Designing a minibinder against a bacterial 4-hydroxyphenylacetate 3-hydroxylase C-terminal domain-containing protein

The site on this target mixes exposed hydrophobic side chains with acidic and basic ones, across several helices and a loop. A binder must cover the nonpolar surface without stranding the charges within it. The starting design, a 76-residue minibinder, approaches the problem with a helix, two strands and loops. All structures and outcomes here are computed predictions, not experimental measurements.

Target sequence: MSYYGPVCVFAHWHVLTRLAVKAELFVGAGQMVLDYLGTGKIPTVQMMLGQLVEYAQTLRAFVTAAEALAVPTEGDVMRPDVGMLTAGRLYSIENYPKIIHILQELCGQGLVMRFGKKAFDNPEVGHFLHELLPGHGVSAMVKEQLMNFIWDMTSGSLAGRVALFENVNATPAPALRARLYNEVKRDGYVAQVKKIAGIE

Starting binder sequence: SHFIFRFEDLKEADLAFFKALYRHRDEDSITVEGKLTPIEEDDEGGKRRRATLSIKTIVNLKTGSETTDISISVSN

Substitutions always refer to the binder. Each variant is made from the best design so far and compared with it.

1. With F18L, T63V and I70Y, predicted binding is much weaker. Binder F18, in the helix, originally lies against target R18, V21, K22 and L25, while I70, on a strand, meets target F10 and A11. Loop residue T63 only grazes the target. Leucine may underfill one site or tyrosine crowd the other, but the variant has no reliable pose to show which.

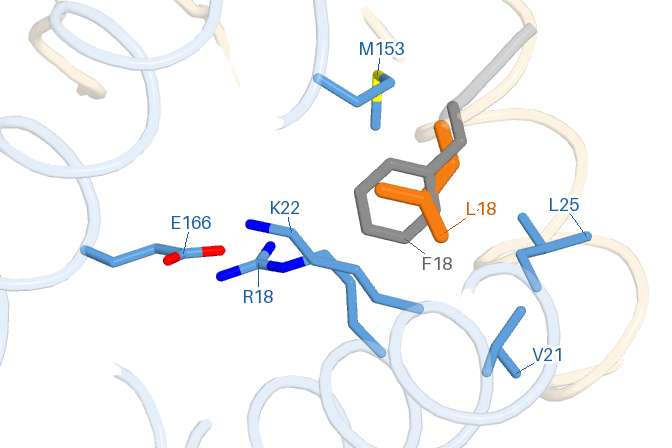
F18L is shown near target R18, V21, K22 and L25, with the old side chain gray, the new one orange and target residues blue. Each close-up shows one of several predicted models, with close polar atoms joined by dashes; the text follows the consensus of the predictions, so the two can differ.

2. The variant carrying K11I, F17E and F18W is expected to be a much weaker binder. No dependable complex emerges. All three substitutions lie in the helix, where K11 contacts target V21 and F17 contacts target R18 and F165. Losing the ring at 17 or enlarging the one at 18 could disrupt packing, but their effects cannot be separated.

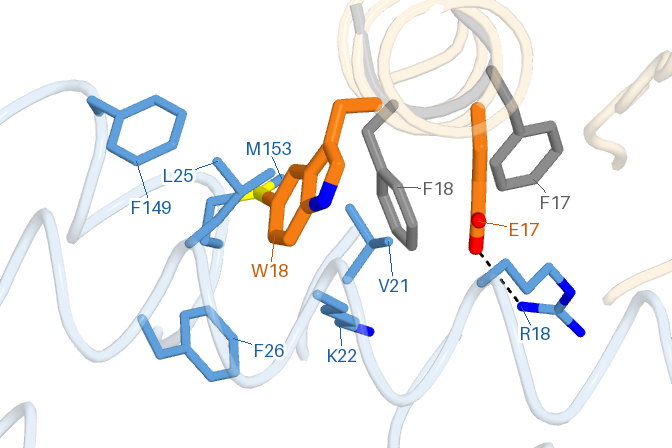
F18W and F17E are shown with target R18, V21, K22 and L25.

3. Together, T63M, S71Y and V74S are expected to reduce affinity. Binder T63 and V74 originally brush the target, and strand residue S71 has no lasting contact. None of the replacements engages it steadily, and binder H2 loses its packing against target D76. These small changes do not clearly explain the result.

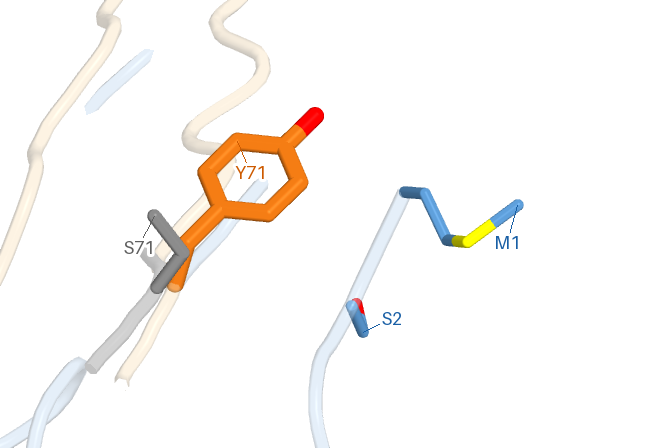
S71Y is shown with target M1 and S2.

4. R49Y alone makes predicted binding much weaker. From its strand, binder R49 packs against D76 in the target loop and forms a salt bridge with it. Neutral tyrosine cannot supply that pairing, which is a plausible cause, although the variant's placement is too uncertain to confirm it.

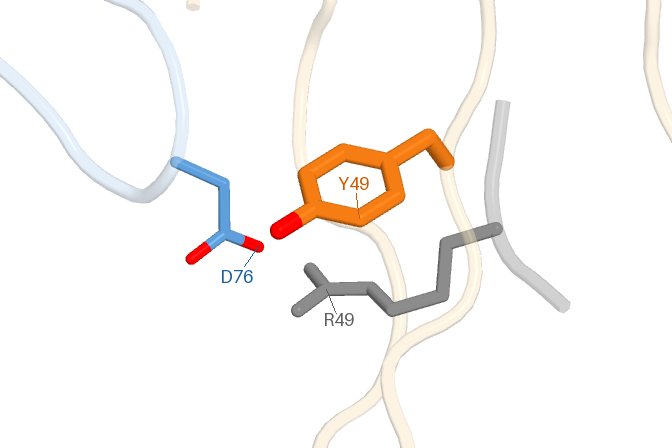
R49Y is shown near target D76, with the variant laid onto the earlier design's pose.

5. E66D is expected to reduce affinity sharply. Binder E66, on a strand, forms a salt bridge with target R18 and rests against target F165. Aspartate keeps the packing but loses the bridge, and binder F5 loses contact with target V77. The charge is unchanged, so the shorter reach is the likely problem.

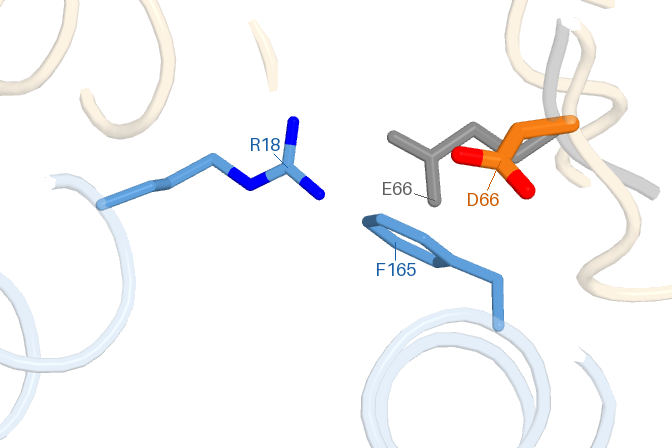
E66D is shown with target R18 and F165.

6. When R6K and L21M accompany E66D, predicted binding is again much weaker. The bridge to target R18 is absent as before. In the binder helix, M21 touches target V162 but not L158, whereas leucine covers both. Loop position 6 remains marginal. E66D by itself could account for the loss.

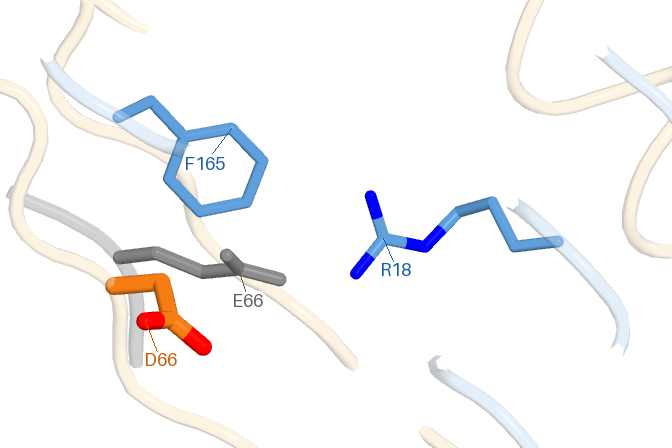
E66D, here in the combined variant, is shown with target R18 and F165.

7. T67I is expected to give a much weaker binder. This strand residue has no persistent target contact to begin with, and the variant cannot be placed reliably, so the contacts offer no explanation.

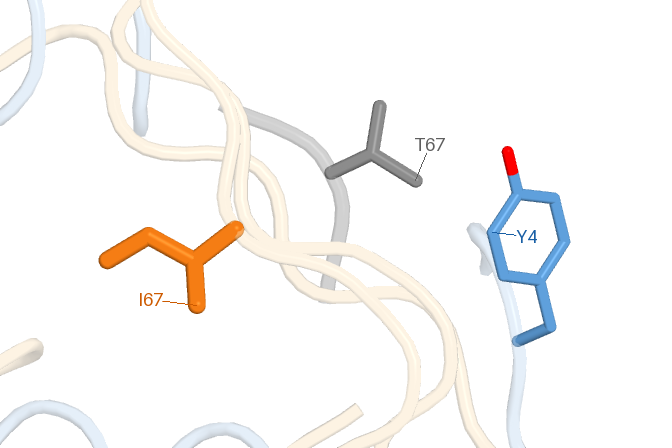
T67I is shown near target Y4, with the variant laid onto the earlier design's pose.

8. T68V is expected to enhance affinity. Threonine on this strand only skims target H14, whereas valine packs against it. Exchanging a hydroxyl for a methyl group preserves size and branching while probably offering a better surface to the histidine ring. Binder F18 also gains contact with target M153, although H2 leaves target P72 and R25 loses a backbone hydrogen bond to target R161. This variant becomes the best design so far.

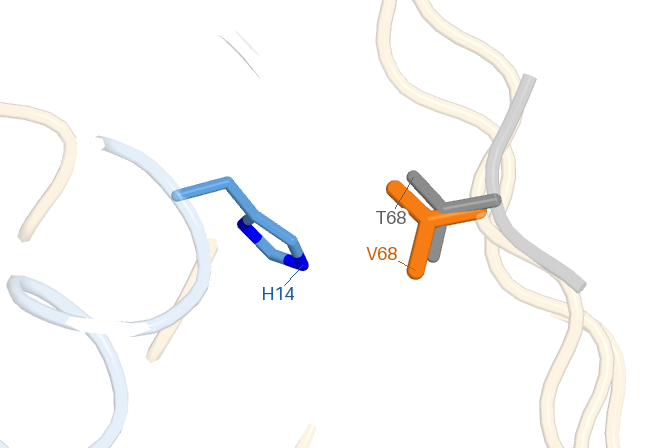
T68V is shown with target H14.

9. With D14L, predicted binding is essentially unchanged. Binder D14, in the helix, hydrogen bonds to target H14 and the backbone of target R18. Leucine gives up those bonds but keeps the packing against target T17, R18 and V21, suggesting that the bonds are dispensable. The substitution is not retained.

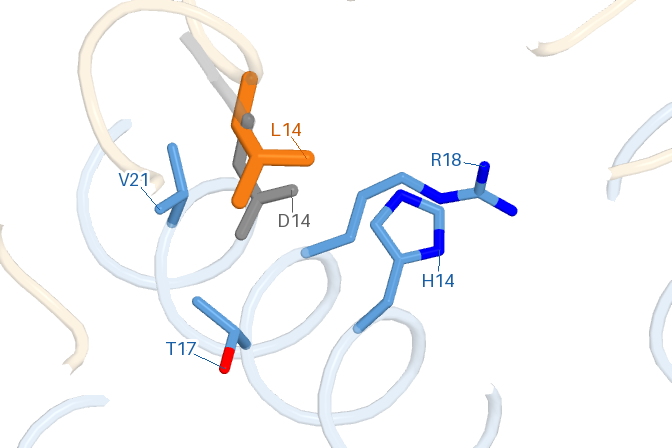
D14L is shown with target H14, T17, R18 and V21.

10. Combining E8D, K11R and D14M in the helix makes predicted binding stronger. Binder D8 forms a salt bridge with target R60, where glutamate had no steady contact. R11 preserves lysine's bridge to target E24, though it sits near the like charge of target R60. Flexible M14 packs against target H14 as well as T17, R18 and V21, and binder H2 engages the target loop more fully. No substitution can take sole credit, and all three join T68V in the best design so far.

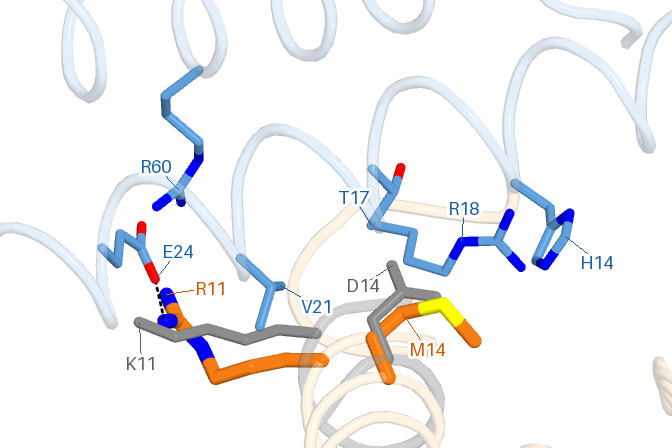
D14M and K11R are shown with target H14, T17, R18, V21, E24 and R60.

11. The combination of F3L, I4Y and E66M is expected to reduce affinity. In the binder's N-terminal loop, L3 keeps the backbone hydrogen bonds to target D76 and M78 but no longer packs on D76, while Y4 still meets target M78. M66 touches target F165 but cannot form a salt bridge with target R18. That loss echoes E66D and probably contributes.

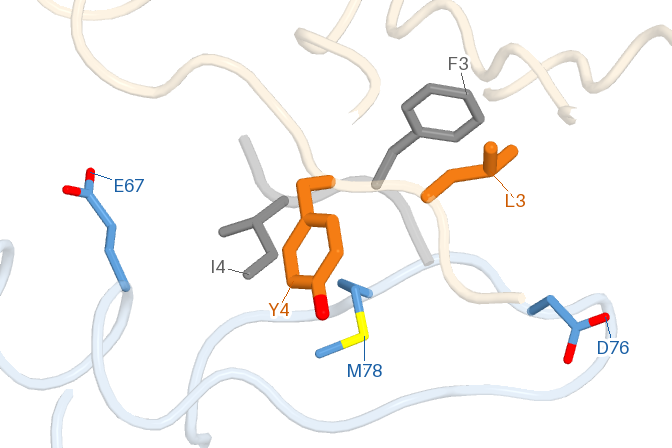
F3L and I4Y are shown with target E67, D76 and M78.

12. R11Q, F17W and I70V yield what is expected to be a weaker binder. Binder Q11 trades the salt bridge with target E24 for a hydrogen bond to target R60. The smaller V70 keeps target V7 and A11 but loses F10, while W17 retains phenylalanine's partners. The lost charge pair and the reduced packing are both possible causes.

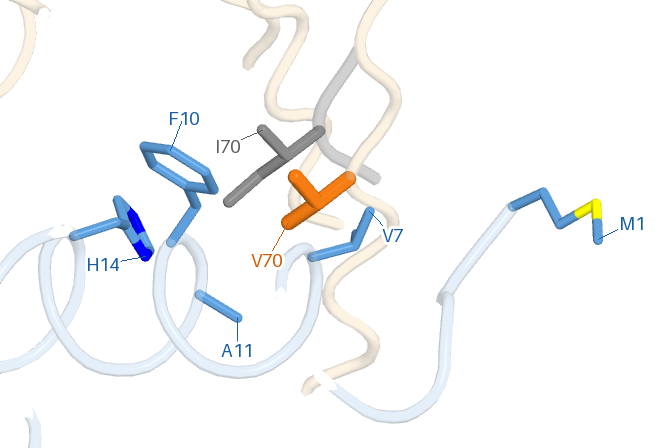
I70V is shown with target V7, F10, A11 and H14.

13. I70M leaves predicted affinity about the same. Methionine keeps contact with target F10 and A11, exchanges target V7 for H14, and forms a backbone hydrogen bond with target Y4. The position seems to tolerate a differently shaped aliphatic side chain, but isoleucine stays.

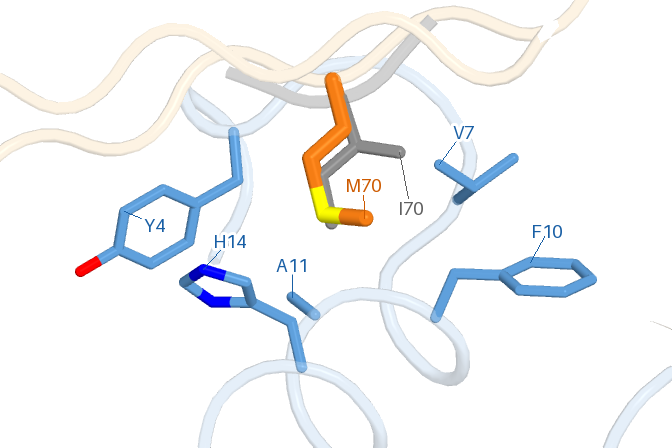
I70M is shown with target Y4, V7, F10, A11 and H14.

14. Predicted binding is also little changed by Y22Q. Tyrosine in the binder helix packs against target F149 and D152, while glutamine keeps only F149. An aromatic ring appears unnecessary here, but with no gain the substitution is set aside.

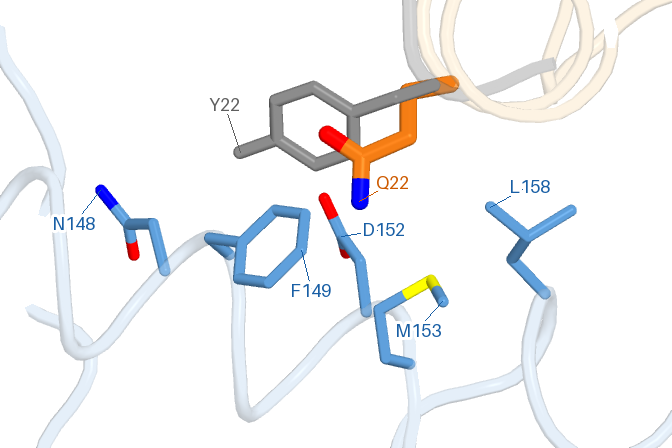
Y22Q is shown with target F149 and D152.

15. With H2R, I4Y and T57Q, predicted binding is weaker. Binder H2 nestles against target P72, D76, V77 and M78 and hydrogen bonds to the backbone of target G75. Arginine keeps only M78, which Y4 also touches. Strand residue Q57 gains packing on target H14 and a hydrogen bond to target R18, but the poorer fit to the loop may outweigh these.

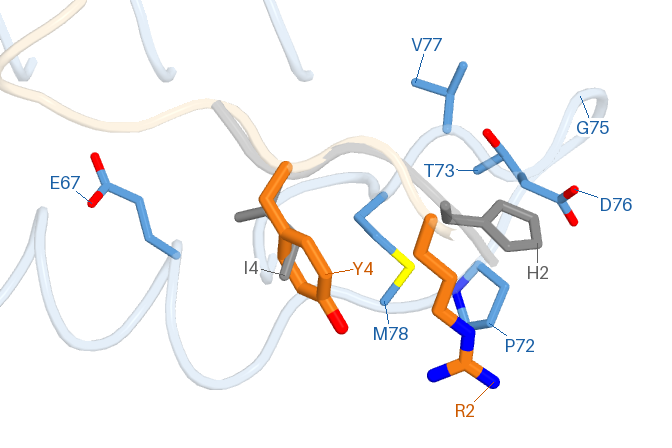
H2R and I4Y are shown with target P72, G75, D76, V77 and M78.

16. H2R, F3L and M14Q are together expected to reduce affinity. Binder R2 now only grazes target D76, while L3 preserves its backbone bonds. Q14 hydrogen bonds to target H14 and keeps most of methionine's packing. Both variants with H2R lose loop contacts, suggesting that compact histidine fits better, although neither isolates it.

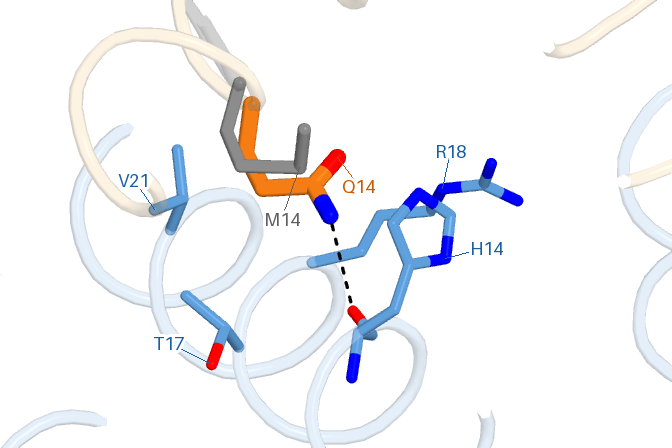
M14Q is shown with target H14, T17, R18 and V21.

17. The variant with F18Y, R49L and V74F is expected to be a much weaker binder. Binder Y18 keeps phenylalanine's contacts and adds a hydrogen bond to target E166. However, L49 loses the salt bridge with target D76, F74 shifts from that residue to target G75 and V77, and binder H2 loses much of its hold on the loop. Given R49Y, the missing charge is a likely contributor.

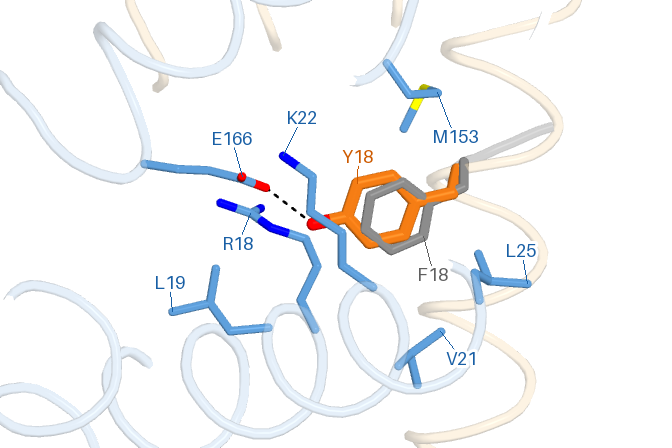
F18Y is shown with target R18, V21, K22, L25, M153 and E166.

The best design overall is variant 10, which carries E8D, K11R, D14M and T68V. Its predicted binding is much stronger than that of the starting design, and its interface is modelled with confidence.

Final binder sequence: SHFIFRFDDLREAMLAFFKALYRHRDEDSITVEGKLTPIEEDDEGGKRRRATLSIKTIVNLKTGSETVDISISVSN

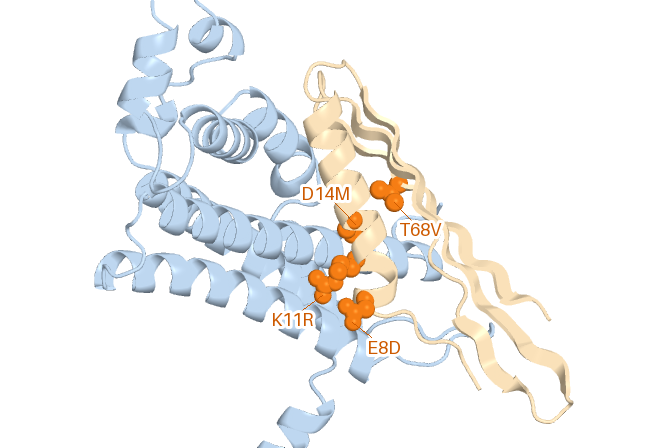
The final complex is shown with the target pale blue, the binder pale orange and the side chains that differ from the start as orange spheres.

The predictions favor a hydrophobic interface supported by charges of the right reach. Binder F7, L10, M14, L15 and F18 cover the target helix from W13 to L25, F17 and L21 meet target F165, V162 and L158, and F5 lies on target W13 and V77. On the strand, the models favor valine at 68 against target H14 and isoleucine or methionine at 70 against target F10. Binder positions 14 and 22 accept different chemistry. The best-supported charged residues are binder R49, facing target D76, and E66, facing target R18. Binder D8, R11 and R25 also pair with target R60, E24 and D152, respectively, though none is tested alone. At the target loop, the best model keeps histidine at binder position 2 and backbone pairing at position 3.

The predictions argue against removing the charge at binder position 49, shortening the acid at 66, or placing isoleucine at 67. They also suggest caution in replacing binder H2 or F18, although those residues change only alongside others.